Design review of a minibinder against a Dermacoccus endonuclease/exonuclease/phosphatase domain-containing protein

The target is an endonuclease/exonuclease/phosphatase domain-containing protein from Dermacoccus, or possibly one domain of it.

Target sequence: MTVRLMSYNVRGLKDDRAALLEVIEHARPDVLCLQEMPRHPFSNHKVAAFAESLGMVWGGGKRHRMSTALITSPRVEVRRSGHGLYSVPRPQEPRGYAWAEVALPGEKPWVAISTHLSLYGALRGGHARELLGDETLDHTLPWAIAGDFNELENGPAGREFKHHGLLDAGPRVNTFNAADPHKRIDFIYASPQLTLTAVDMSAVEEQMKVATDHRPLVVDAVIA

Starting minibinder: SERKRIIIEFYAKNYLKVLGKYEERMREESGNGGDVTVEEVLNSPSFQRWEKVSLESLKEDLAQ

All structures and effects described here come from computation, and none has been measured in an experiment.

Round 1 gives the binder methionine in place of Lys17 and glutamate in place of Lys21, both on its first helix. Predicted binding is weaker than for the starting design, which remains the reference, the best design so far. Lys17 forms a salt bridge with target Glu77 and a hydrogen bond to the backbone of target Val78, whereas methionine, with no charge or donor group, only grazes them. Position 21 hardly reaches the target with either side chain, so Lys17 is the likelier source of the loss.

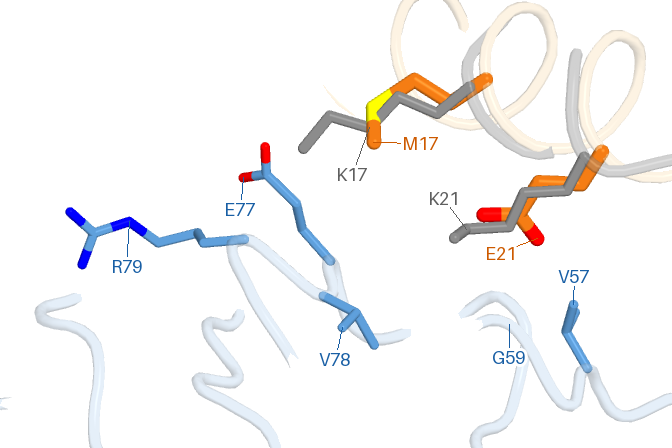
Methionine in place of Lys17 and glutamate in place of Lys21 appear with target Val57, Glu77 and Val78, with old side chains gray, new ones orange and target residues blue. In every panel, a dashed line is a polar contact in that particular model; the text goes by what most predictions agree on, which may be fewer bonds.

Round 2 puts leucine in place of Ile6 and glutamine in place of Tyr22, for a large predicted loss. In the reference these first-helix residues rest against target Pro105 and Glu52, respectively. The variant cannot be placed reliably on the target, so there are no new contacts to show which edit is responsible.

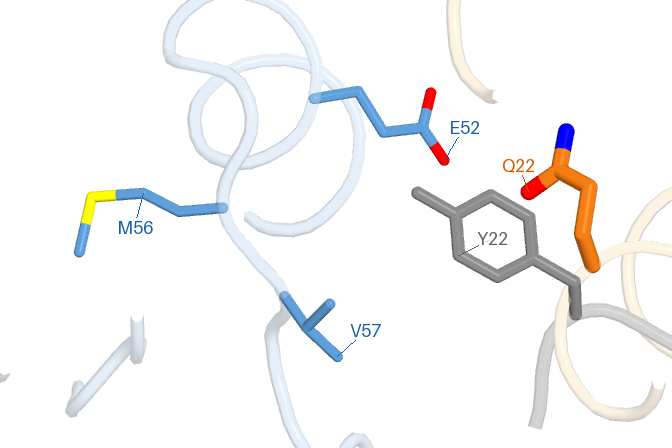
Glutamine in place of Tyr22 is shown with target Glu52, Met56 and Val57.

In round 3, tryptophan in place of Phe10 is predicted to diminish binding sharply. Phe10 extends from the first helix onto a patch formed by target Arg75, Val76, Glu77, Leu104 and Pro105. No dependable bound structure emerges with tryptophan. Its double ring may be too bulky for this site, even though it keeps the position aromatic.

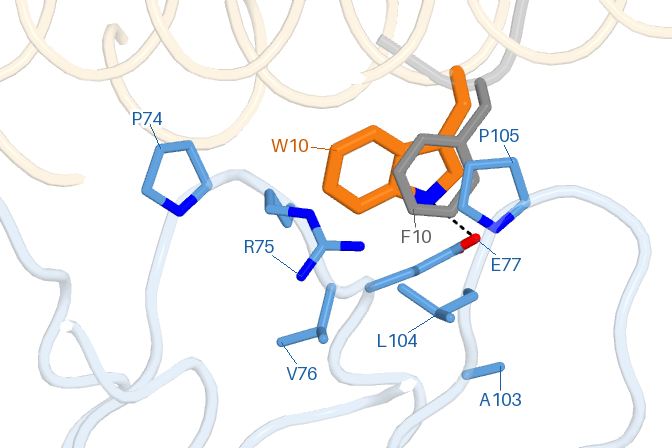
Tryptophan in place of Phe10 is shown with target Arg75, Val76, Glu77, Leu104 and Pro105.

Round 4 tries isoleucine in place of Val18, and predicted binding is essentially unchanged, so the reference keeps valine. Either side chain lies against target Val57, and the extra carbon appears to add little. Binder Asn14 loses its hydrogen bond to the backbone of target Val76 without evident net cost.

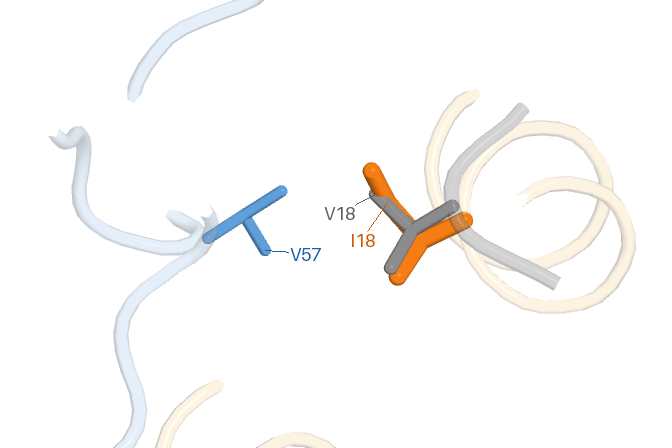
Isoleucine in place of Val18 is drawn beside target Val57.

With phenylalanine in place of Tyr22 in round 5's absence of any other change to the sequence set aside, the next edit in order is isoleucine in place of Phe10, and this round 5 variant, which still has Tyr22, is predicted to bind much worse. The ring's contacts around target Val76 and Pro105 give way to an uncertain binding mode. A shorter, branched side chain probably cannot cover the surface that a flat ring does.

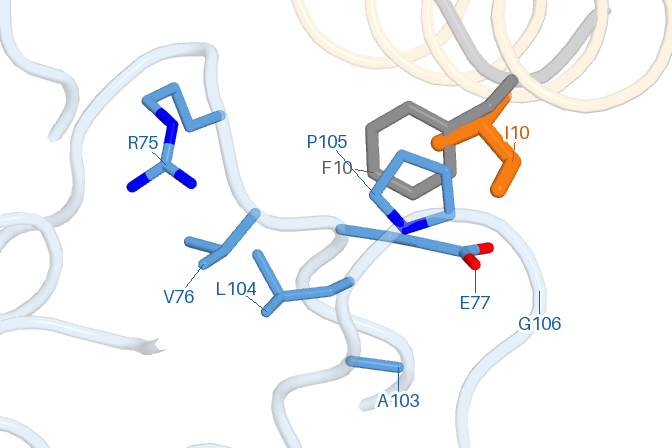
Isoleucine in place of Phe10 is overlaid on the earlier design's pose, with target Arg75, Val76, Glu77 and Pro105.

Round 6 introduces phenylalanine in place of Tyr22, and predicted binding is stronger. The ring stays against target Glu52 and now also meets target Val57. On the binder's third helix, Ser46 gains a hydrogen bond to Glu52 and Trp50 also reaches Val57. Removing the hydroxyl plausibly lets the ring settle closer to the nonpolar valine. This design becomes the reference, and Phe22 is carried forward.

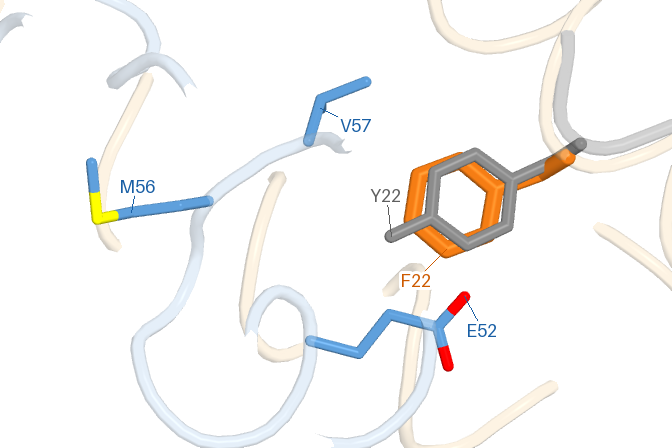
Phenylalanine in place of Tyr22 is shown with target Glu52, Met56 and Val57.

Round 7 combines glutamate in place of Asn14 with phenylalanine in place of Trp50, and the predicted loss is large. Asn14 hydrogen bonds to the backbone of target Pro74 and Val76, while glutamate lacks the amide donor and brings a negative charge near target Glu77. The smaller ring at position 50 still touches target Val57 and Pro74 but not Met56. Binder Phe10 also leaves target Leu104, and binder Lys17 loses its bond to target Val78. Either edit could be costly.

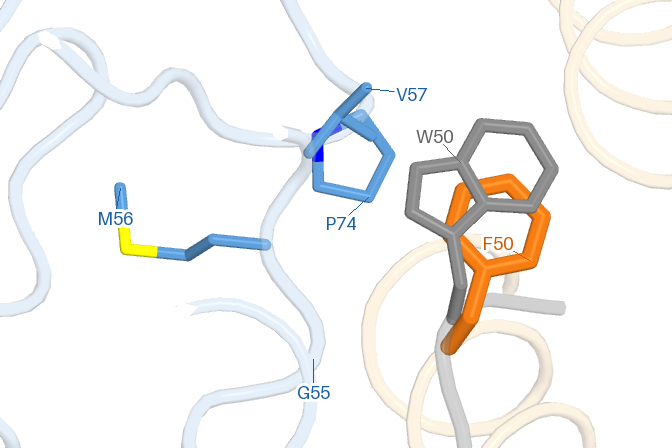
Phenylalanine in place of Trp50 is shown with target Gly55, Met56, Val57 and Pro74.

In round 8, leucine in place of Phe10 makes predicted binding much weaker. The model finds no convincing arrangement to replace the ring's packing between target Arg75 and Pro105. Together with the isoleucine result, this suggests that hydrophobicity alone does not satisfy the patch and that shape matters.

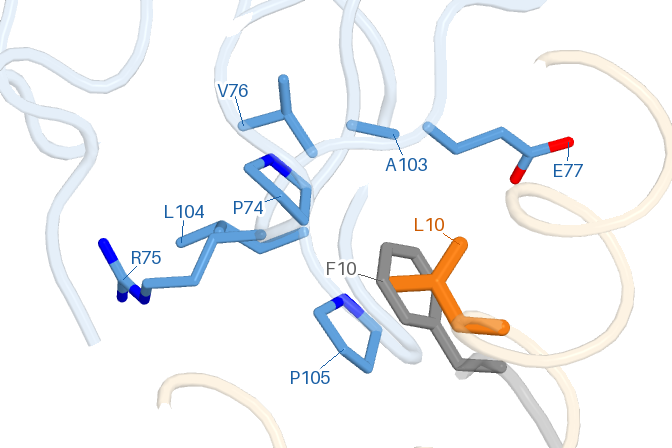
Leucine in place of Phe10 is drawn among target Arg75, Val76, Glu77, Leu104 and Pro105.

Round 9 puts asparagine in place of Ser46 on the third helix, which is predicted to diminish binding greatly. Both side chains touch target Glu52 and hydrogen bond to it, so the local contacts do not explain the result. Farther away, binder Lys17 loses its bond to target Val78 and binder Trp50 leaves target Val57, while binder Tyr11 meets target Arg75. The larger residue may shift how the whole binder sits.

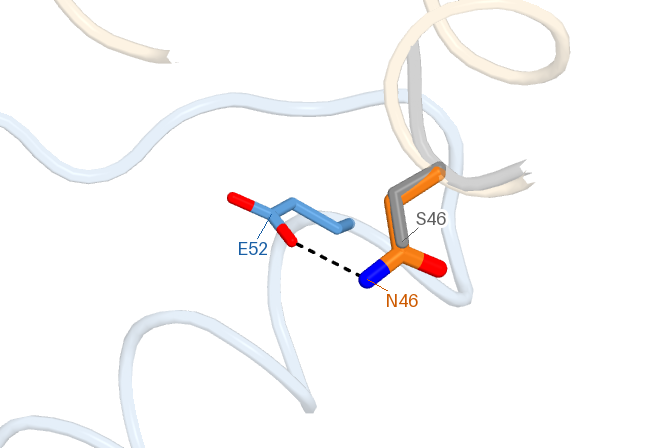
Asparagine in place of Ser46 is drawn beside target Glu52.

Round 10 tests phenylalanine in place of Trp50 alone, and the design is predicted to bind far worse. Contact with target Met56 again disappears while Val57 and Pro74 stay covered. Binder Tyr11 picks up target Arg75, and binder Asn14 loses its bond to target Val76, a change tolerated in round 4. The broad indole therefore seems necessary to span this surface, and its removal could account for much of round 7.

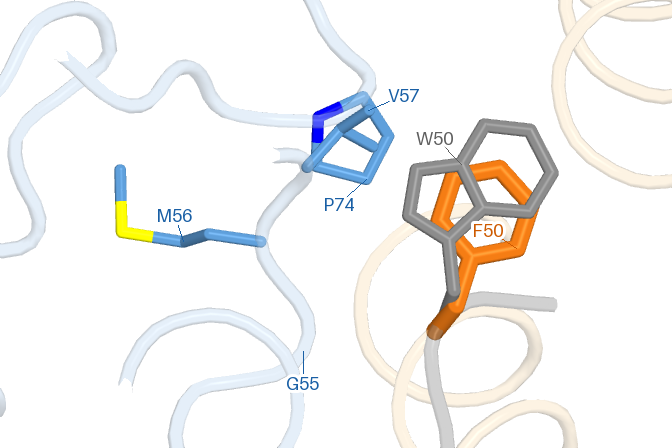
Phenylalanine in place of Trp50 appears with target Gly55, Met56, Val57 and Pro74.

Round 11 pairs methionine in place of Phe10 with leucine in place of Tyr11, giving a large predicted loss. In the reference Phe10 is well packed, while Tyr11 only brushes target Pro74, Arg75 and Pro105. The variant's position on the target is uncertain. Losing the ring at position 10 fits the earlier results, but the edits cannot be separated.

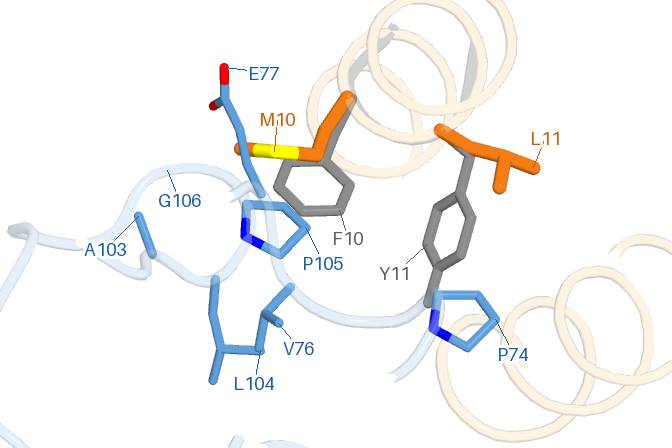
Methionine in place of Phe10 and leucine in place of Tyr11 are shown with target Pro74, Val76, Glu77 and Pro105.

With glutamine in place of Phe10 in round 12, predicted binding is far weaker. Glutamine still lies against target Glu77 and Pro105 and adds a hydrogen bond to the backbone of target Ala103, but it gives up Arg75, Val76 and Leu104. The new bond apparently does not repay the lost packing.

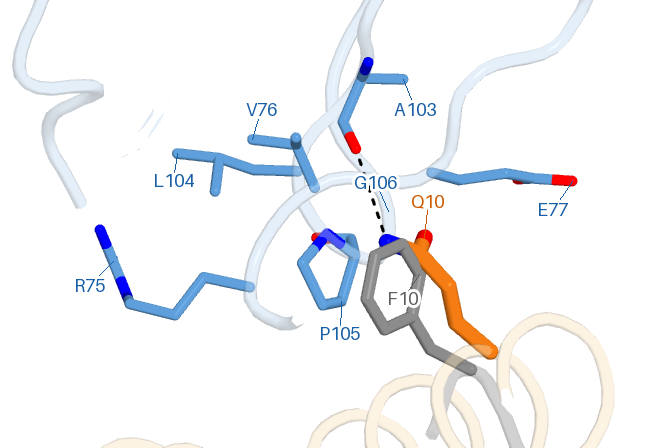
Glutamine in place of Phe10 is shown with target Glu77, Ala103, Leu104 and Pro105.

Round 13 uses asparagine in place of Phe10 and is predicted to bind much worse. Of the original target patch, this shorter amide reaches only Pro105. Binder Arg49 also loses its hydrogen bond to the backbone of target Glu52, although binder Tyr11 gains contact with target Arg75. Poor coverage of the patch is again the likely cause.

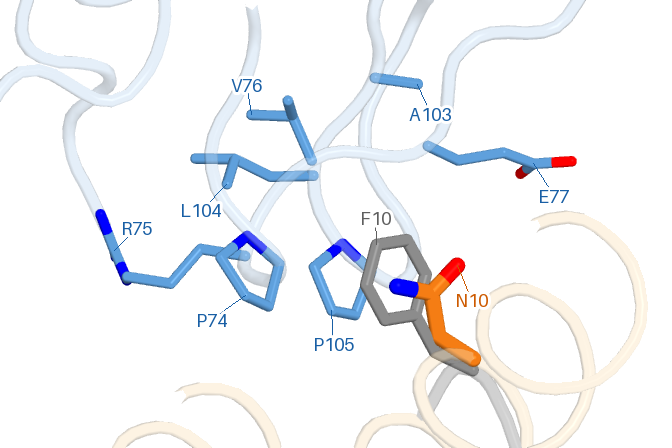
Asparagine in place of Phe10 appears with target Arg75, Val76, Glu77 and Pro105.

Round 14 brings histidine in place of Tyr11 and arginine in place of Lys17, and the result is a large predicted loss. Position 11 remains at the margin of the interface. Arginine keeps the positive charge, yet it only skims target Val76 and Val78, making neither the Glu77 salt bridge nor the backbone hydrogen bond. Charge alone does not preserve lysine's contacts, though the histidine may share the blame.

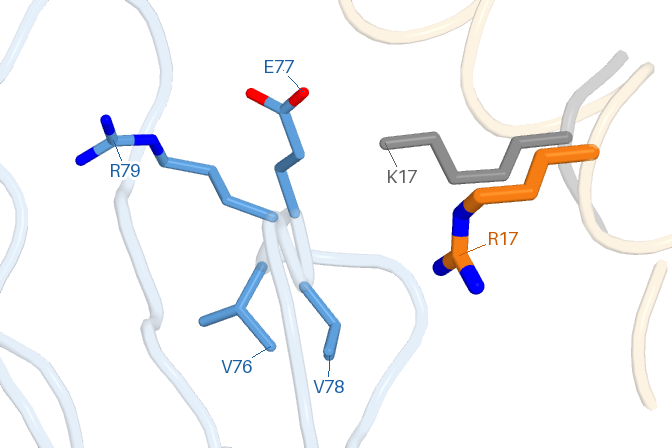
Arginine in place of Lys17 is shown with target Val76, Glu77, Val78 and Arg79.

In round 15, methionine in place of Lys17, now on its own, is predicted to diminish binding. As in round 1, the salt bridge to target Glu77 and the bond to the backbone of target Val78 fade to glancing contact. Because methionine is similarly long and unbranched, the comparison points to lysine's amino group as the useful part.

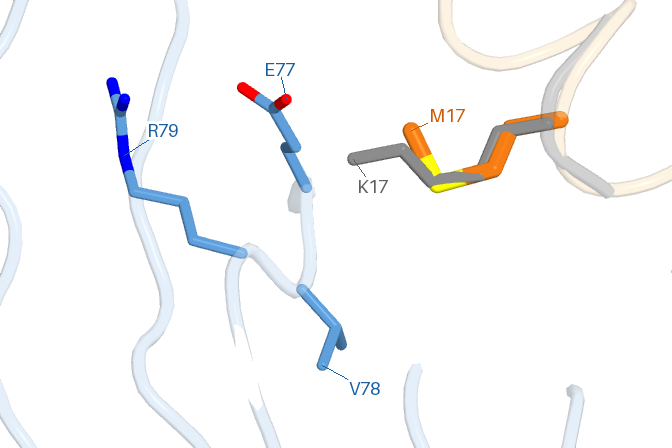
Methionine in place of Lys17 is drawn with target Glu77, Val78 and Arg79.

Round 16 puts lysine in place of Phe10 and isoleucine in place of Arg25, and predicted binding is much weaker. In the reference, Arg25 on the first helix lies against target Ala48 and hydrogen bonds to the backbone of target Trp58. Isoleucine's side chain cannot make that bond, and lysine replaces a ring with a positive charge that could lie near target Arg75. Without a trustworthy structure, both explanations remain tentative.

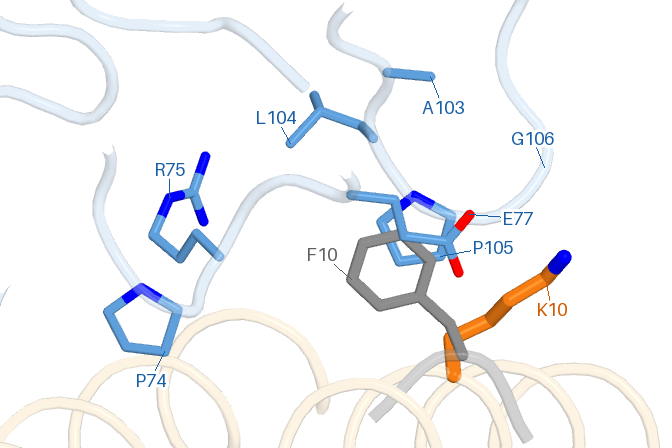
Lysine in place of Phe10 is shown with target Arg75, Glu77, Leu104 and Pro105.

Round 17 combines histidine in place of Phe10 with leucine in place of Ser57, and the pair is predicted to boost binding. Histidine keeps a flat ring against target Arg75, Val76, Glu77 and Pro105, dropping Leu104 but adding hydrogen bonds to the backbone of Pro74 and Arg75. On the third helix, leucine covers target Pro74 as well as the Arg75 that serine touches. Binder Tyr11 now settles onto those same residues, and binder Val53 reaches target Gly55.

These gains appear to outweigh losing binder Asn14's bond to target Val76 and binder Lys17's salt bridge with target Glu77. Neither edit is tested alone, so neither can take the credit. Both pass into the new reference.

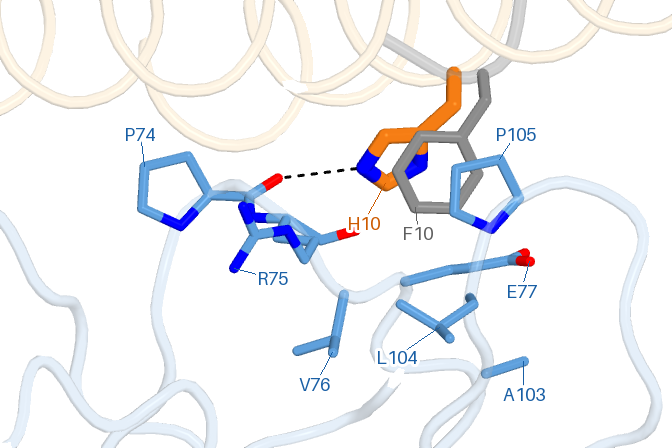
Histidine in place of Phe10 is shown with target Pro74, Arg75, Val76, Glu77 and Pro105.

Round 18 tries alanine in place of Tyr11, with a large predicted loss. The tyrosine rests on target Pro74 and Arg75 in this reference, whereas alanine makes no lasting contact, and binder His10 also slips off target Val76. Tyr11 probably both covers the target loop and helps position its neighbor. The reference keeps it.

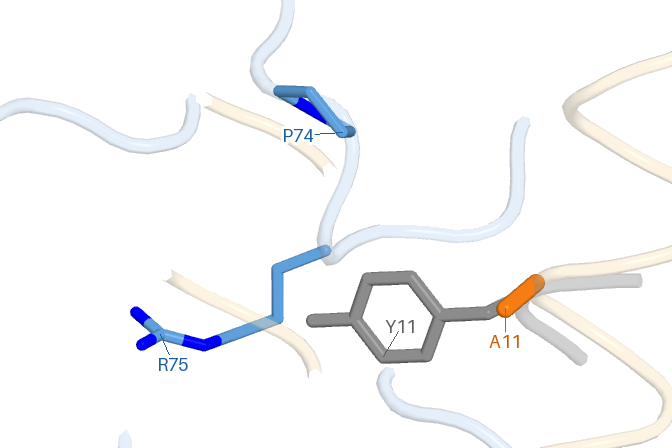
Alanine in place of Tyr11 is drawn beside target Pro74 and Arg75.

The best design overall is that of round 17, which is predicted to bind far better than the start and has a confidently modelled interface. It carries histidine in place of Phe10, phenylalanine in place of Tyr22 and leucine in place of Ser57.

Final sequence: SERKRIIIEHYAKNYLKVLGKFEERMREESGNGGDVTVEEVLNSPSFQRWEKVSLELLKEDLAQ

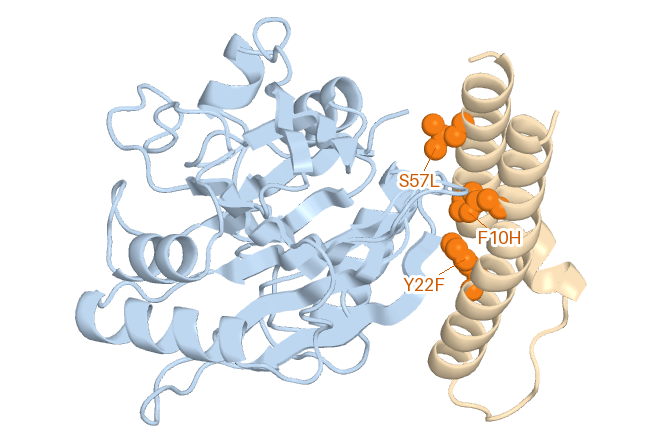
The whole final complex is shown with the target pale blue, the binder pale orange and the side chains that differ from the start as orange spheres.

The predictions favor a binder whose first and third helices close around the target's Pro74 to Val78 stretch and the nearby surface from Glu52 to Val57. Binder position 10 does best with a single flat ring, either phenylalanine or histidine accompanied by Leu57. In that pairing, Tyr11 supplies important packing on target Pro74 and Arg75. Position 50 favors tryptophan, which reaches target Met56, and position 22 favors phenylalanine over tyrosine. Position 17 favors lysine bonded to the backbone of target Val78, position 46 prefers serine to the larger asparagine, and position 18 accepts valine or isoleucine.

The final model also has binder Asn14 bonded to the backbone of target Pro74, and salt bridges from binder Arg25 to target Glu52, binder Glu60 to target Arg28 and Arg75, and binder Asp61 to target Arg75, although no round isolates their value. The predictions argue against ringless or oversized side chains at position 10, alanine at 11, a smaller ring at 50, the loss of lysine's amino group at 17 and, less certainly, a negative charge at 14 beside target Glu77.